# Tuning a minibinder against an AphA-like regulator

The target is a putative AphA-like transcriptional regulator from Insolitispirillum peregrinum.

Target sequence: MTLHTAPSPSTPCRLGERIQDVLWLMTLGAAWRGLESGEPITGSQILQAARVPSLSCSPCPDVIVACLEEMLRCDCLIGDPCQGLTITGQGKEVFARLMGEPAASLRIGAGRLAVRVRLAFLDLLDGEARCAALDALIAAAEDDLALLSTGLNESAWSGPFGGSWAVRDMASASQDLRTLGSLRSLLATAAA

Starting minibinder sequence: MSDVIDRIFRILYRLRRRFRRRPPSRDEARAIVASFRREAGPELSPDDARWFYYSFRRIIRRFL

Structure prediction before any mutation:
Amino acid sequence: MTLHTAPSPSTPCRLGERIQDVLWLMTLGAAWRGLESGEPITGSQILQAARVPSLSCSPCPDVIVACLEEMLRCDCLIGDPCQGLTITGQGKEVFARLMGEPAASLRIGAGRLAVRVRLAFLDLLDGEARCAALDALIAAAEDDLALLSTGLNESAWSGPFGGSWAVRDMASASQDLRTLGSLRSLLATAAA
Amino acid sequence: MSDVIDRIFRILYRLRRRFRRRPPSRDEARAIVASFRREAGPELSPDDARWFYYSFRRIIRRFL
Repeated sequence: MTLHTAPSPSTPCRLGERIQDVLWLMTLGAAWRGLESGEPITGSQILQAARVPSLSCSPCPDVIVACLEEMLRCDCLIGDPCQGLTITGQGKEVFARLMGEPAASLRIGAGRLAVRVRLAFLDLLDGEARCAALDALIAAAEDDLALLSTGLNESAWSGPFGGSWAVRDMASASQDLRTLGSLRSLLATAAA
Repeated sequence: MSDVIDRIFRILYRLRRRFRRRPPSRDEARAIVASFRREAGPELSPDDARWFYYSFRRIIRRFL
């Protein structure tokens, strides 16, 4: 079954990651981990997990509840958000599909949360899917860096002080890529 | 643990189901504000209160 809230894999988007997709990944990943540990998750635990003060991009609680309601309606979750939620086989399939889709920018809007969520649950995927999901993040980081490099060369309004922040942005994007690359190398080493 | 967050979640979840198709009346809105203040007001940091405020405001249209 194809869910209407899931993004189309054939439509690349530079507007940044959609918060709904990140919430689906976070919720389904947490429910999956809870199922394996015998500890069903609650809606309040999802709210707490989505509160990331260092990112200053915390989803609105109303949006989180709406996503939970939709996941229940689509049979990706079963149970009660107040008592405990369990992922279904359908939920696992949707999770794996979303993890394997191309990532949008890791630096715009919900993308800062998205990289955390995808990495936090990467281990739930099997080896081939795990590597493919990480490669999708690496590709997005490469695109981010390339876009920043182009913008740095073409900025007409940065002024004498703006360049310092542009250099900082470039350094930050480079570190993102370096970190993801190191993780990819670790996966290759473990497979050997 | 995060008892206050759990209580607020339960209130928010119940309110979304109850008012999915119609807005609350004036009396219902006052009850919603009273519930939020009773359960959360003294225990939340200003940032957490603001975080929940916009969700409740969307339902009740003016409070926190």

Nothing here is measured in a lab: every structure is a prediction, and every outcome reflects how a model scores the interface.

Step 1. What does Phe9Tyr do in the binder's first helix? Result: Predicted affinity decreases. Phe9 lies against target Gly43, Ser44, Leu47, Val65, Leu68, Pro81 and Cys82, a largely nonpolar patch. The model cannot place the variant reliably, but the added hydroxyl may be costly to bury there. The starting design remains the parent sequence, the best so far and the base for the next substitution.

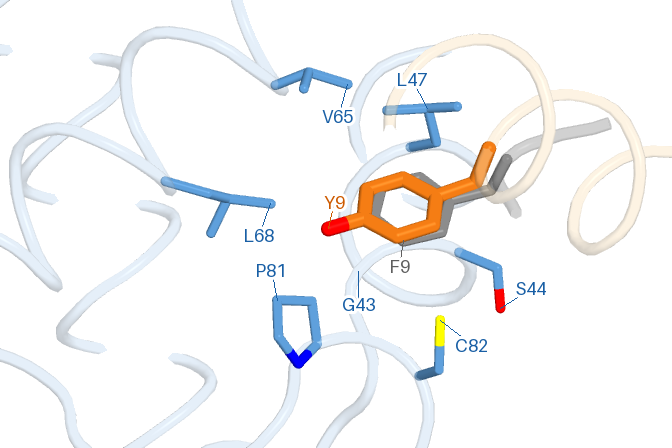
Phe9Tyr, with the old side chain gray, the new one orange and target residues, including Leu47, Val65 and Leu68, blue. Only one of the repeated predictions is pictured each time, with dashes for its possible hydrogen bonds; some don't hold up in repeat predictions, and the text doesn't count them.

Step 2. How does Tyr53Glu fare in the binder's third helix? Result: Predicted affinity is about the same, and the substitution is not kept. Neither side chain makes lasting contact with the target, which may explain why the new charge matters little, although a few contacts shift elsewhere.

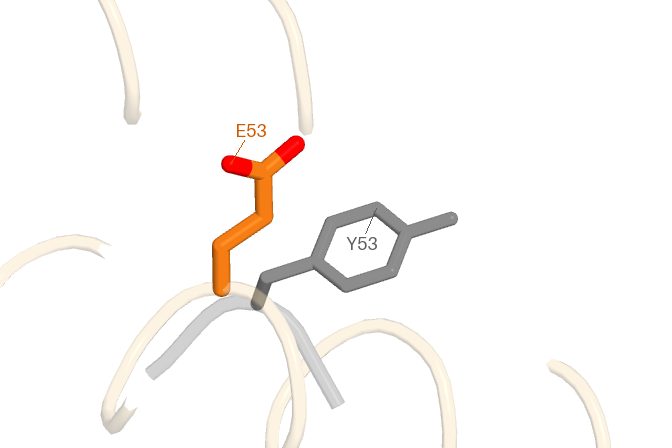
Tyr53Glu, with no target residue near enough to draw.

Step 3. What happens with Ile5Gln + Ser55His? Result: The variant is expected to be a much weaker binder. In the parent sequence, Ile5 rests on target Gln48, while Ser55 fits against target Pro61 and Asp62 and hydrogen-bonds to the latter's backbone. Histidine may be too bulky for that spot, but the variant's placement is uncertain and either substitution could be responsible.

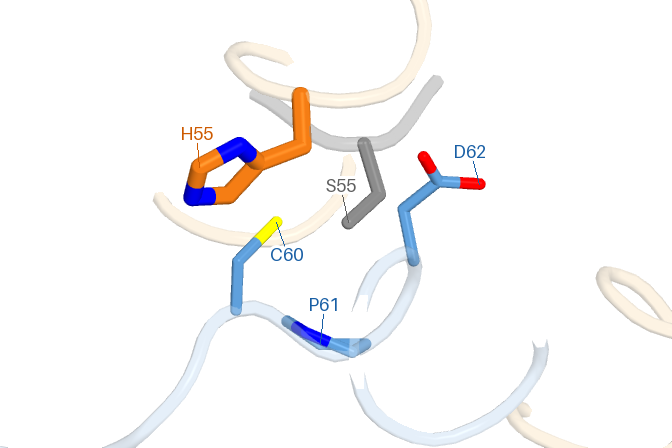
Ser55His laid onto the earlier design's pose, beside target Cys60, Pro61 and Asp62.

Step 4. How does the conservative pair Ile5Val + Arg16Lys compare? Result: It is inferior by the score. Binder Arg16 forms salt bridges with target Asp62 and Glu69 and lies along Val65 and Ala66. Lysine keeps the charge with less reach, and valine shortens the side chain facing target Gln48. Either could loosen the fit, though no dependable structure emerges to show it.

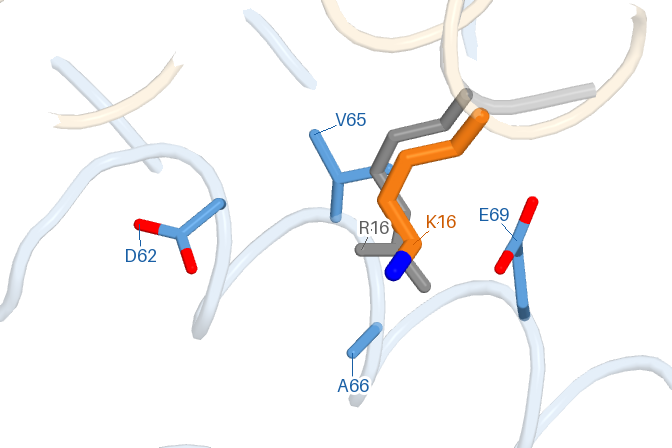
Arg16Lys near target Asp62, Val65, Ala66 and Glu69.

Step 5. What comes of Ile5Val + Phe9Trp + Arg10Ala, all in the first helix? Result: Predicted affinity decreases sharply, and the model settles on no clear arrangement. Tryptophan may overfill the site that holds binder Phe9, while alanine removes the Arg10 side chain, at a position that touches target Cys82 and hydrogen-bonds to its backbone. The individual effects cannot be separated.

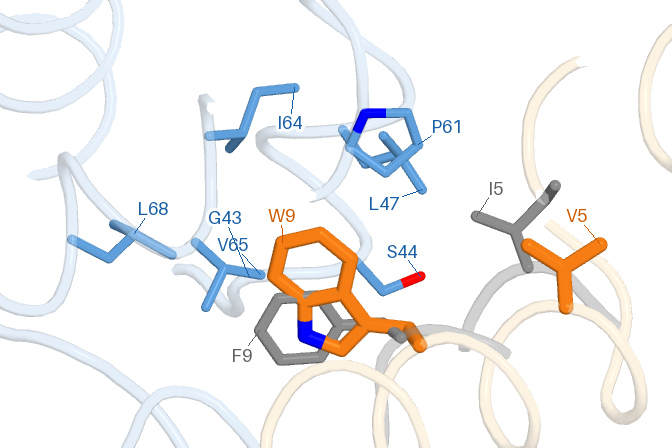
Phe9Trp and Ile5Val among target residues including Ser44, Leu47, Val65 and Leu68.

Step 6. What is the effect of Phe9Ala + Asp47Asn + Phe52Ala? Result: This design is far inferior by the score and has no trustworthy docked structure. It gives up both the Phe9 ring and the Phe52 ring, which covers target Leu47 and Pro61. Lost nonpolar packing seems the likeliest cause, since binder Asp47 only grazes target Arg51.

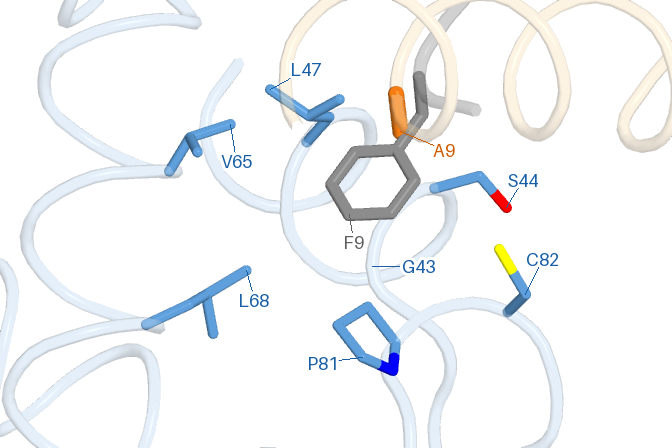
Phe9Ala facing target residues including Leu47, Val65, Leu68 and Pro81.

Step 7. What does Arg10Ile do on its own? Result: Predicted affinity is essentially unchanged, so the parent sequence stays. Isoleucine still leans on target Cys82 but lacks the hydrogen bond to its backbone, and binder Asp6 loses its packing against target Ser44. The bond to Cys82 appears dispensable here, perhaps because nonpolar contact compensates.

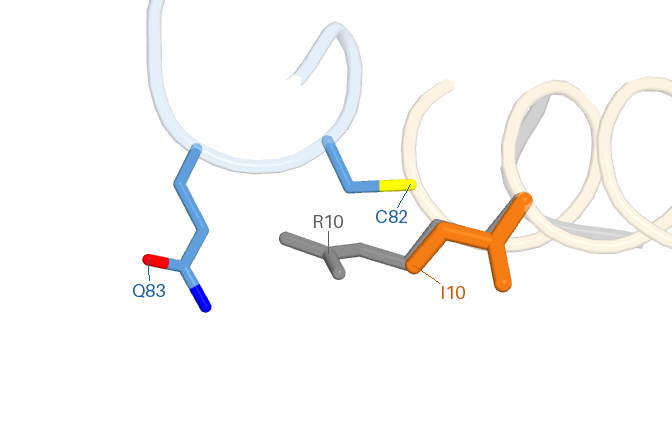
Arg10Ile next to target Cys82 and Gln83.

Step 8. How does the design respond to Ser2Glu + Asp48Lys? Result: It is expected to be a weaker binder. Binder Ser2 only brushes target Gln48, but Asp48 forms a salt bridge with target Arg51. Lysine would replace that attraction with repulsion, a plausible cause, although the substitutions come together and the new geometry is unresolved.

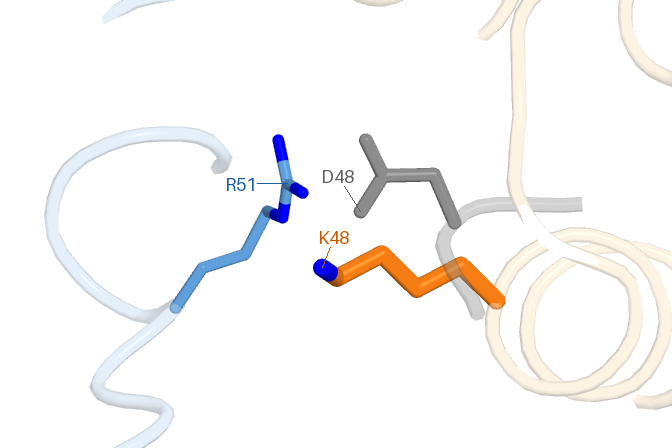
Asp48Lys opposite target Arg51.

Step 9. Where does Ile5Gln + Trp51Gln + Ser55Ile lead? Result: Predicted affinity decreases steeply, leaving no reliable picture of the complex. Binder Trp51 spans target Leu47, Arg51, Ser58 and Pro61 and hydrogen-bonds to the backbone of Pro59. Glutamine probably cannot replace so broad a surface, and isoleucine at position 55 may crowd target Pro61 and Asp62. Ile5Gln could contribute too.

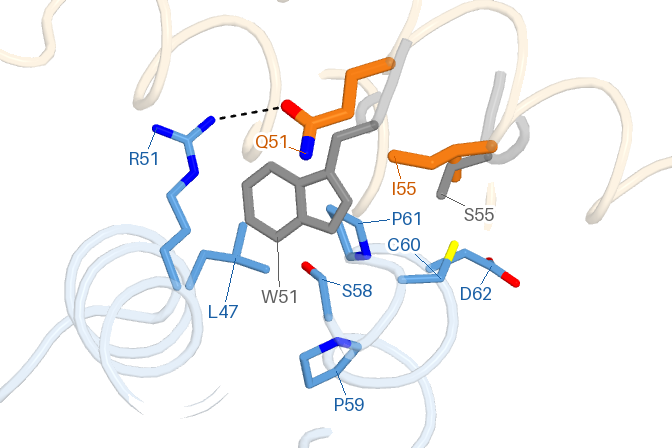
Trp51Gln and Ser55Ile with target Leu47, Arg51 and the stretch from Ser58 to Asp62.

Step 10. What happens with Arg16Tyr in the first helix? Result: Predicted affinity increases, and this variant becomes the parent sequence. The salt bridges to target Asp62 and Glu69 disappear, and the ring lies across Val65, Ala66 and Glu69. Elsewhere, binder Tyr13 gains a hydrogen bond to target Glu69, while target Asp62 gains a hydrogen bond from binder Ser55 and packing from Ile59. This part of the target helix seems to suit a ring better than a flexible cation, perhaps partly because its acids are freed for other partners.

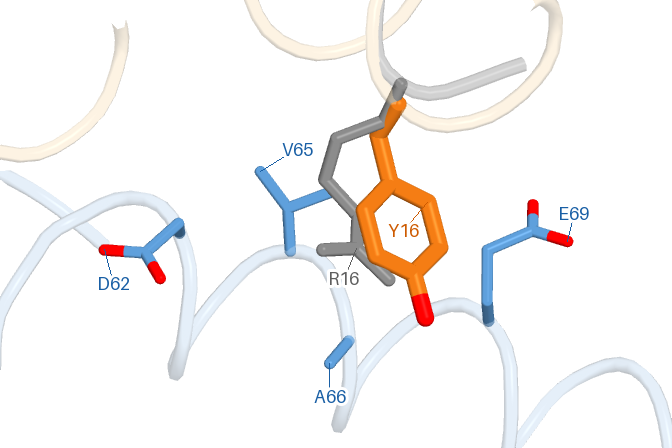
Arg16Tyr alongside target Asp62, Val65, Ala66 and Glu69.

Step 11. How does Phe52Leu + Ser55Gly fare in the third helix? Result: The variant is expected to be a much stronger binder, and both substitutions carry forward. Leu52 keeps contact with target Leu47 but not Pro61. Gly55 loses serine's hydrogen bonds to target Asp62 and only skims that residue and Pro61. These lost contacts do not explain the gain. Smaller side chains may let the helix seat more comfortably, but neither substitution is tested alone.

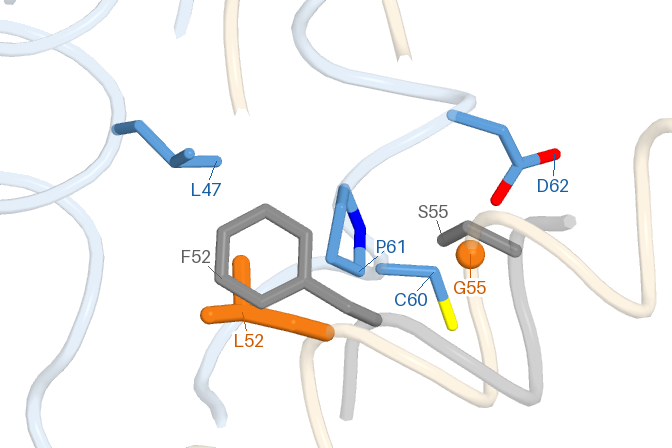
Ser55Gly and Phe52Leu near target Leu47, Cys60, Pro61 and Asp62.

Step 12. What does Ser2Gln + Tyr13Trp + Asp27Gly bring? Result: By the score, it is far inferior to the parent sequence. Gln2 hydrogen-bonds to target Ser44, and Trp13 trades a hydrogen bond to target Glu69 for added packing on Val65, Leu68 and Leu72. Meanwhile, binder Asp6, Arg10 and Leu12 each lose an interaction. Position 27 has no stable target contact, but glycine there could destabilize the binder's second helix.

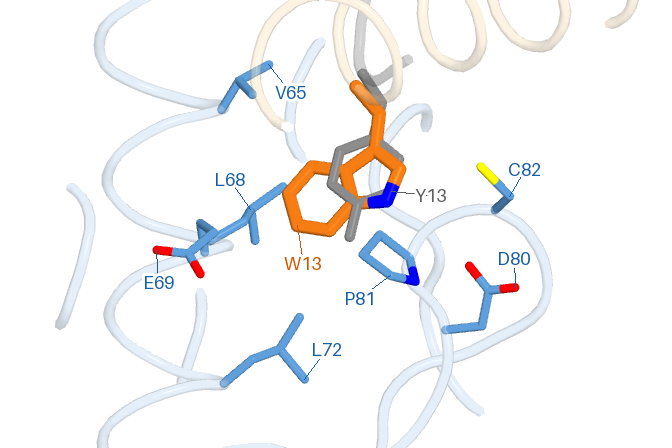
Tyr13Trp among target residues including Val65, Leu68, Glu69 and Leu72.

Step 13. What is the effect of Ile5Met alone? Result: Predicted affinity decreases. Methionine keeps the contact with target Gln48 and also reaches Leu47. However, binder Asp6 loses its packing against target Ser44, and binder Arg10 its hydrogen bond to target Cys82. The longer side chain may nudge the first helix out of place.

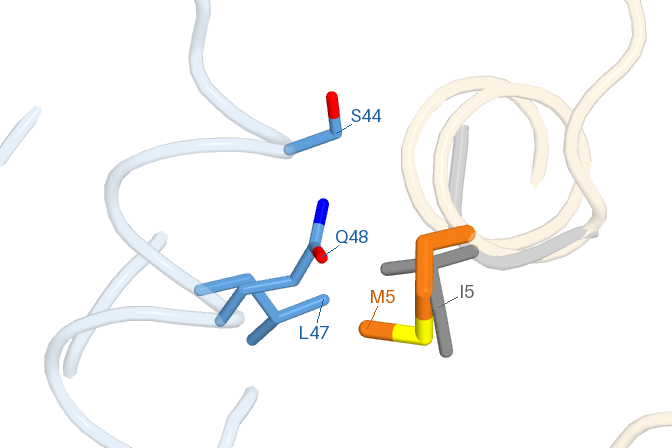
Ile5Met beside target Ser44, Leu47 and Gln48.

Step 14. How does Ile5Met + Tyr53Glu compare with the parent sequence? Result: The pair is expected to make a weaker binder. Met5 again reaches target Leu47, and binder Asp6 again loses packing on target Ser44, though binder Arg62 gains a salt bridge to target Asp62. Glu53 makes no persistent contact, so the earlier single substitutions point to methionine as the likely cause.

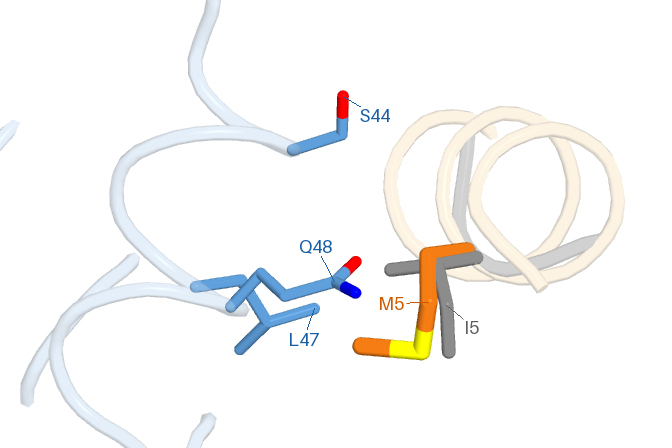
Ile5Met in this variant, with target Ser44, Leu47 and Gln48.

Step 15. What comes of Tyr13Trp + Tyr54Glu + Ile59Val? Result: The design is superior by the score and becomes the parent sequence. Trp13 gives up the hydrogen bond to target Glu69 but still touches it and Pro81, adding Val65, Leu68, Leu72 and Cys82. Binder Phe9 also picks up contact with target Val65. Glu54 and Val59 retain their predecessors' contacts with target Cys60 and Asp62, respectively. Wider nonpolar coverage is a plausible reason, but tryptophan also appears in the unfavorable step 12, so the accompanying substitutions matter.

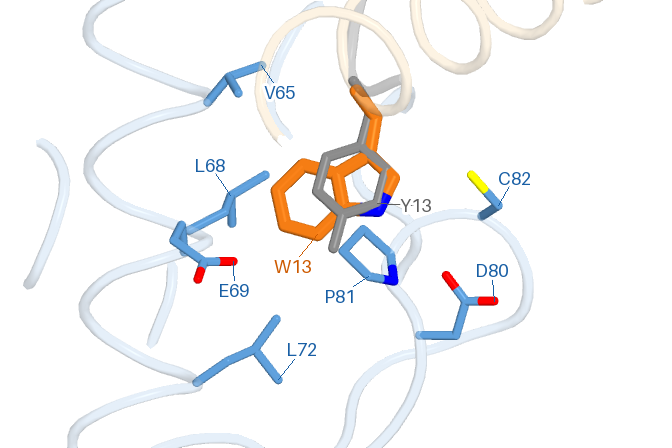
Tyr13Trp facing target residues including Leu68, Leu72, Pro81 and Cys82.

Step 16. What happens with Arg10His + Glu54Lys? Result: Predicted affinity decreases, and neither substitution is kept. His10 stays against target Cys82 without the backbone hydrogen bond, and Lys54 still touches target Cys60. Arg10Ile loses the same bond at no clear cost, so the contacts leave the decline unexplained. Histidine's shape or the reversed charge at position 54 may matter.

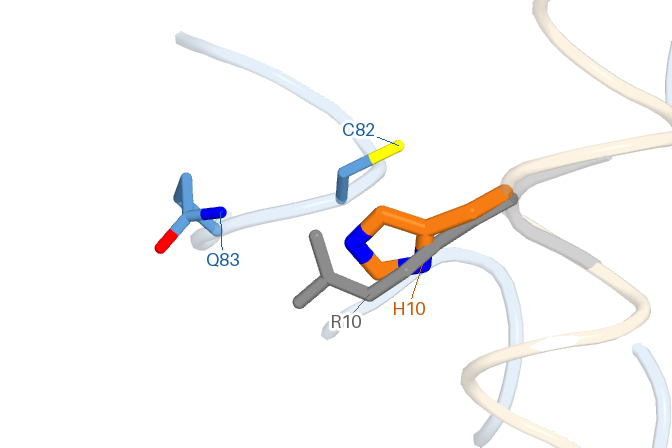
Arg10His next to target Cys82 and Gln83.

The best design overall comes from step 15. It carries Tyr13Trp + Arg16Tyr + Phe52Leu + Tyr54Glu + Ser55Gly + Ile59Val, has a confidently modelled interface, and is expected to be a much stronger binder than the starting design.

Final sequence: MSDVIDRIFRILWRLYRRFRRRPPSRDEARAIVASFRREAGPELSPDDARWLYEGFRRVIRRFL

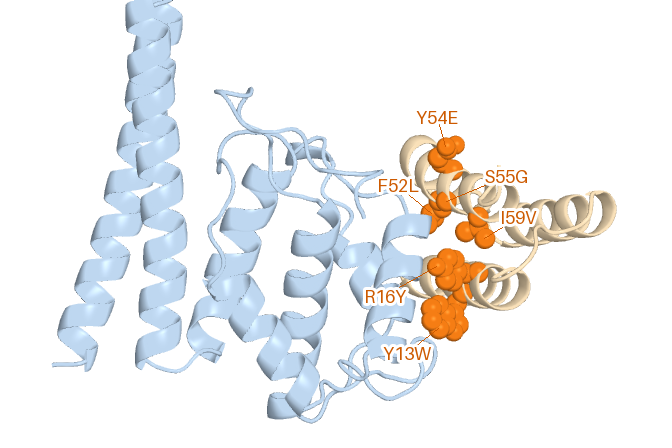
The final complex, with the target pale blue, the binder pale orange and side chains that differ from the start as orange spheres.

Against this target, the predictions favor an aromatic face on the binder's first helix: Phe9 in the nonpolar patch around target Leu47, Val65 and Leu68, Trp13 reaching target Leu72, and Tyr16 over target Ala66. Binder Ile5, Asp6 and Leu12 support that face, with arginine or, in the starting design, isoleucine at position 10. On the third helix, they favor the broad ring of Trp51, the smaller pairing of Leu52 and Gly55, and salt bridges from binder Asp48 to target Arg51 and binder Arg58 to target Asp62.

The predictions disfavor tyrosine at binder position 9 and methionine at 5. With less certainty, because the evidence comes from combined substitutions, they also argue against resizing Phe9, replacing Trp51, putting a positive charge at 48 or adding bulk at 55.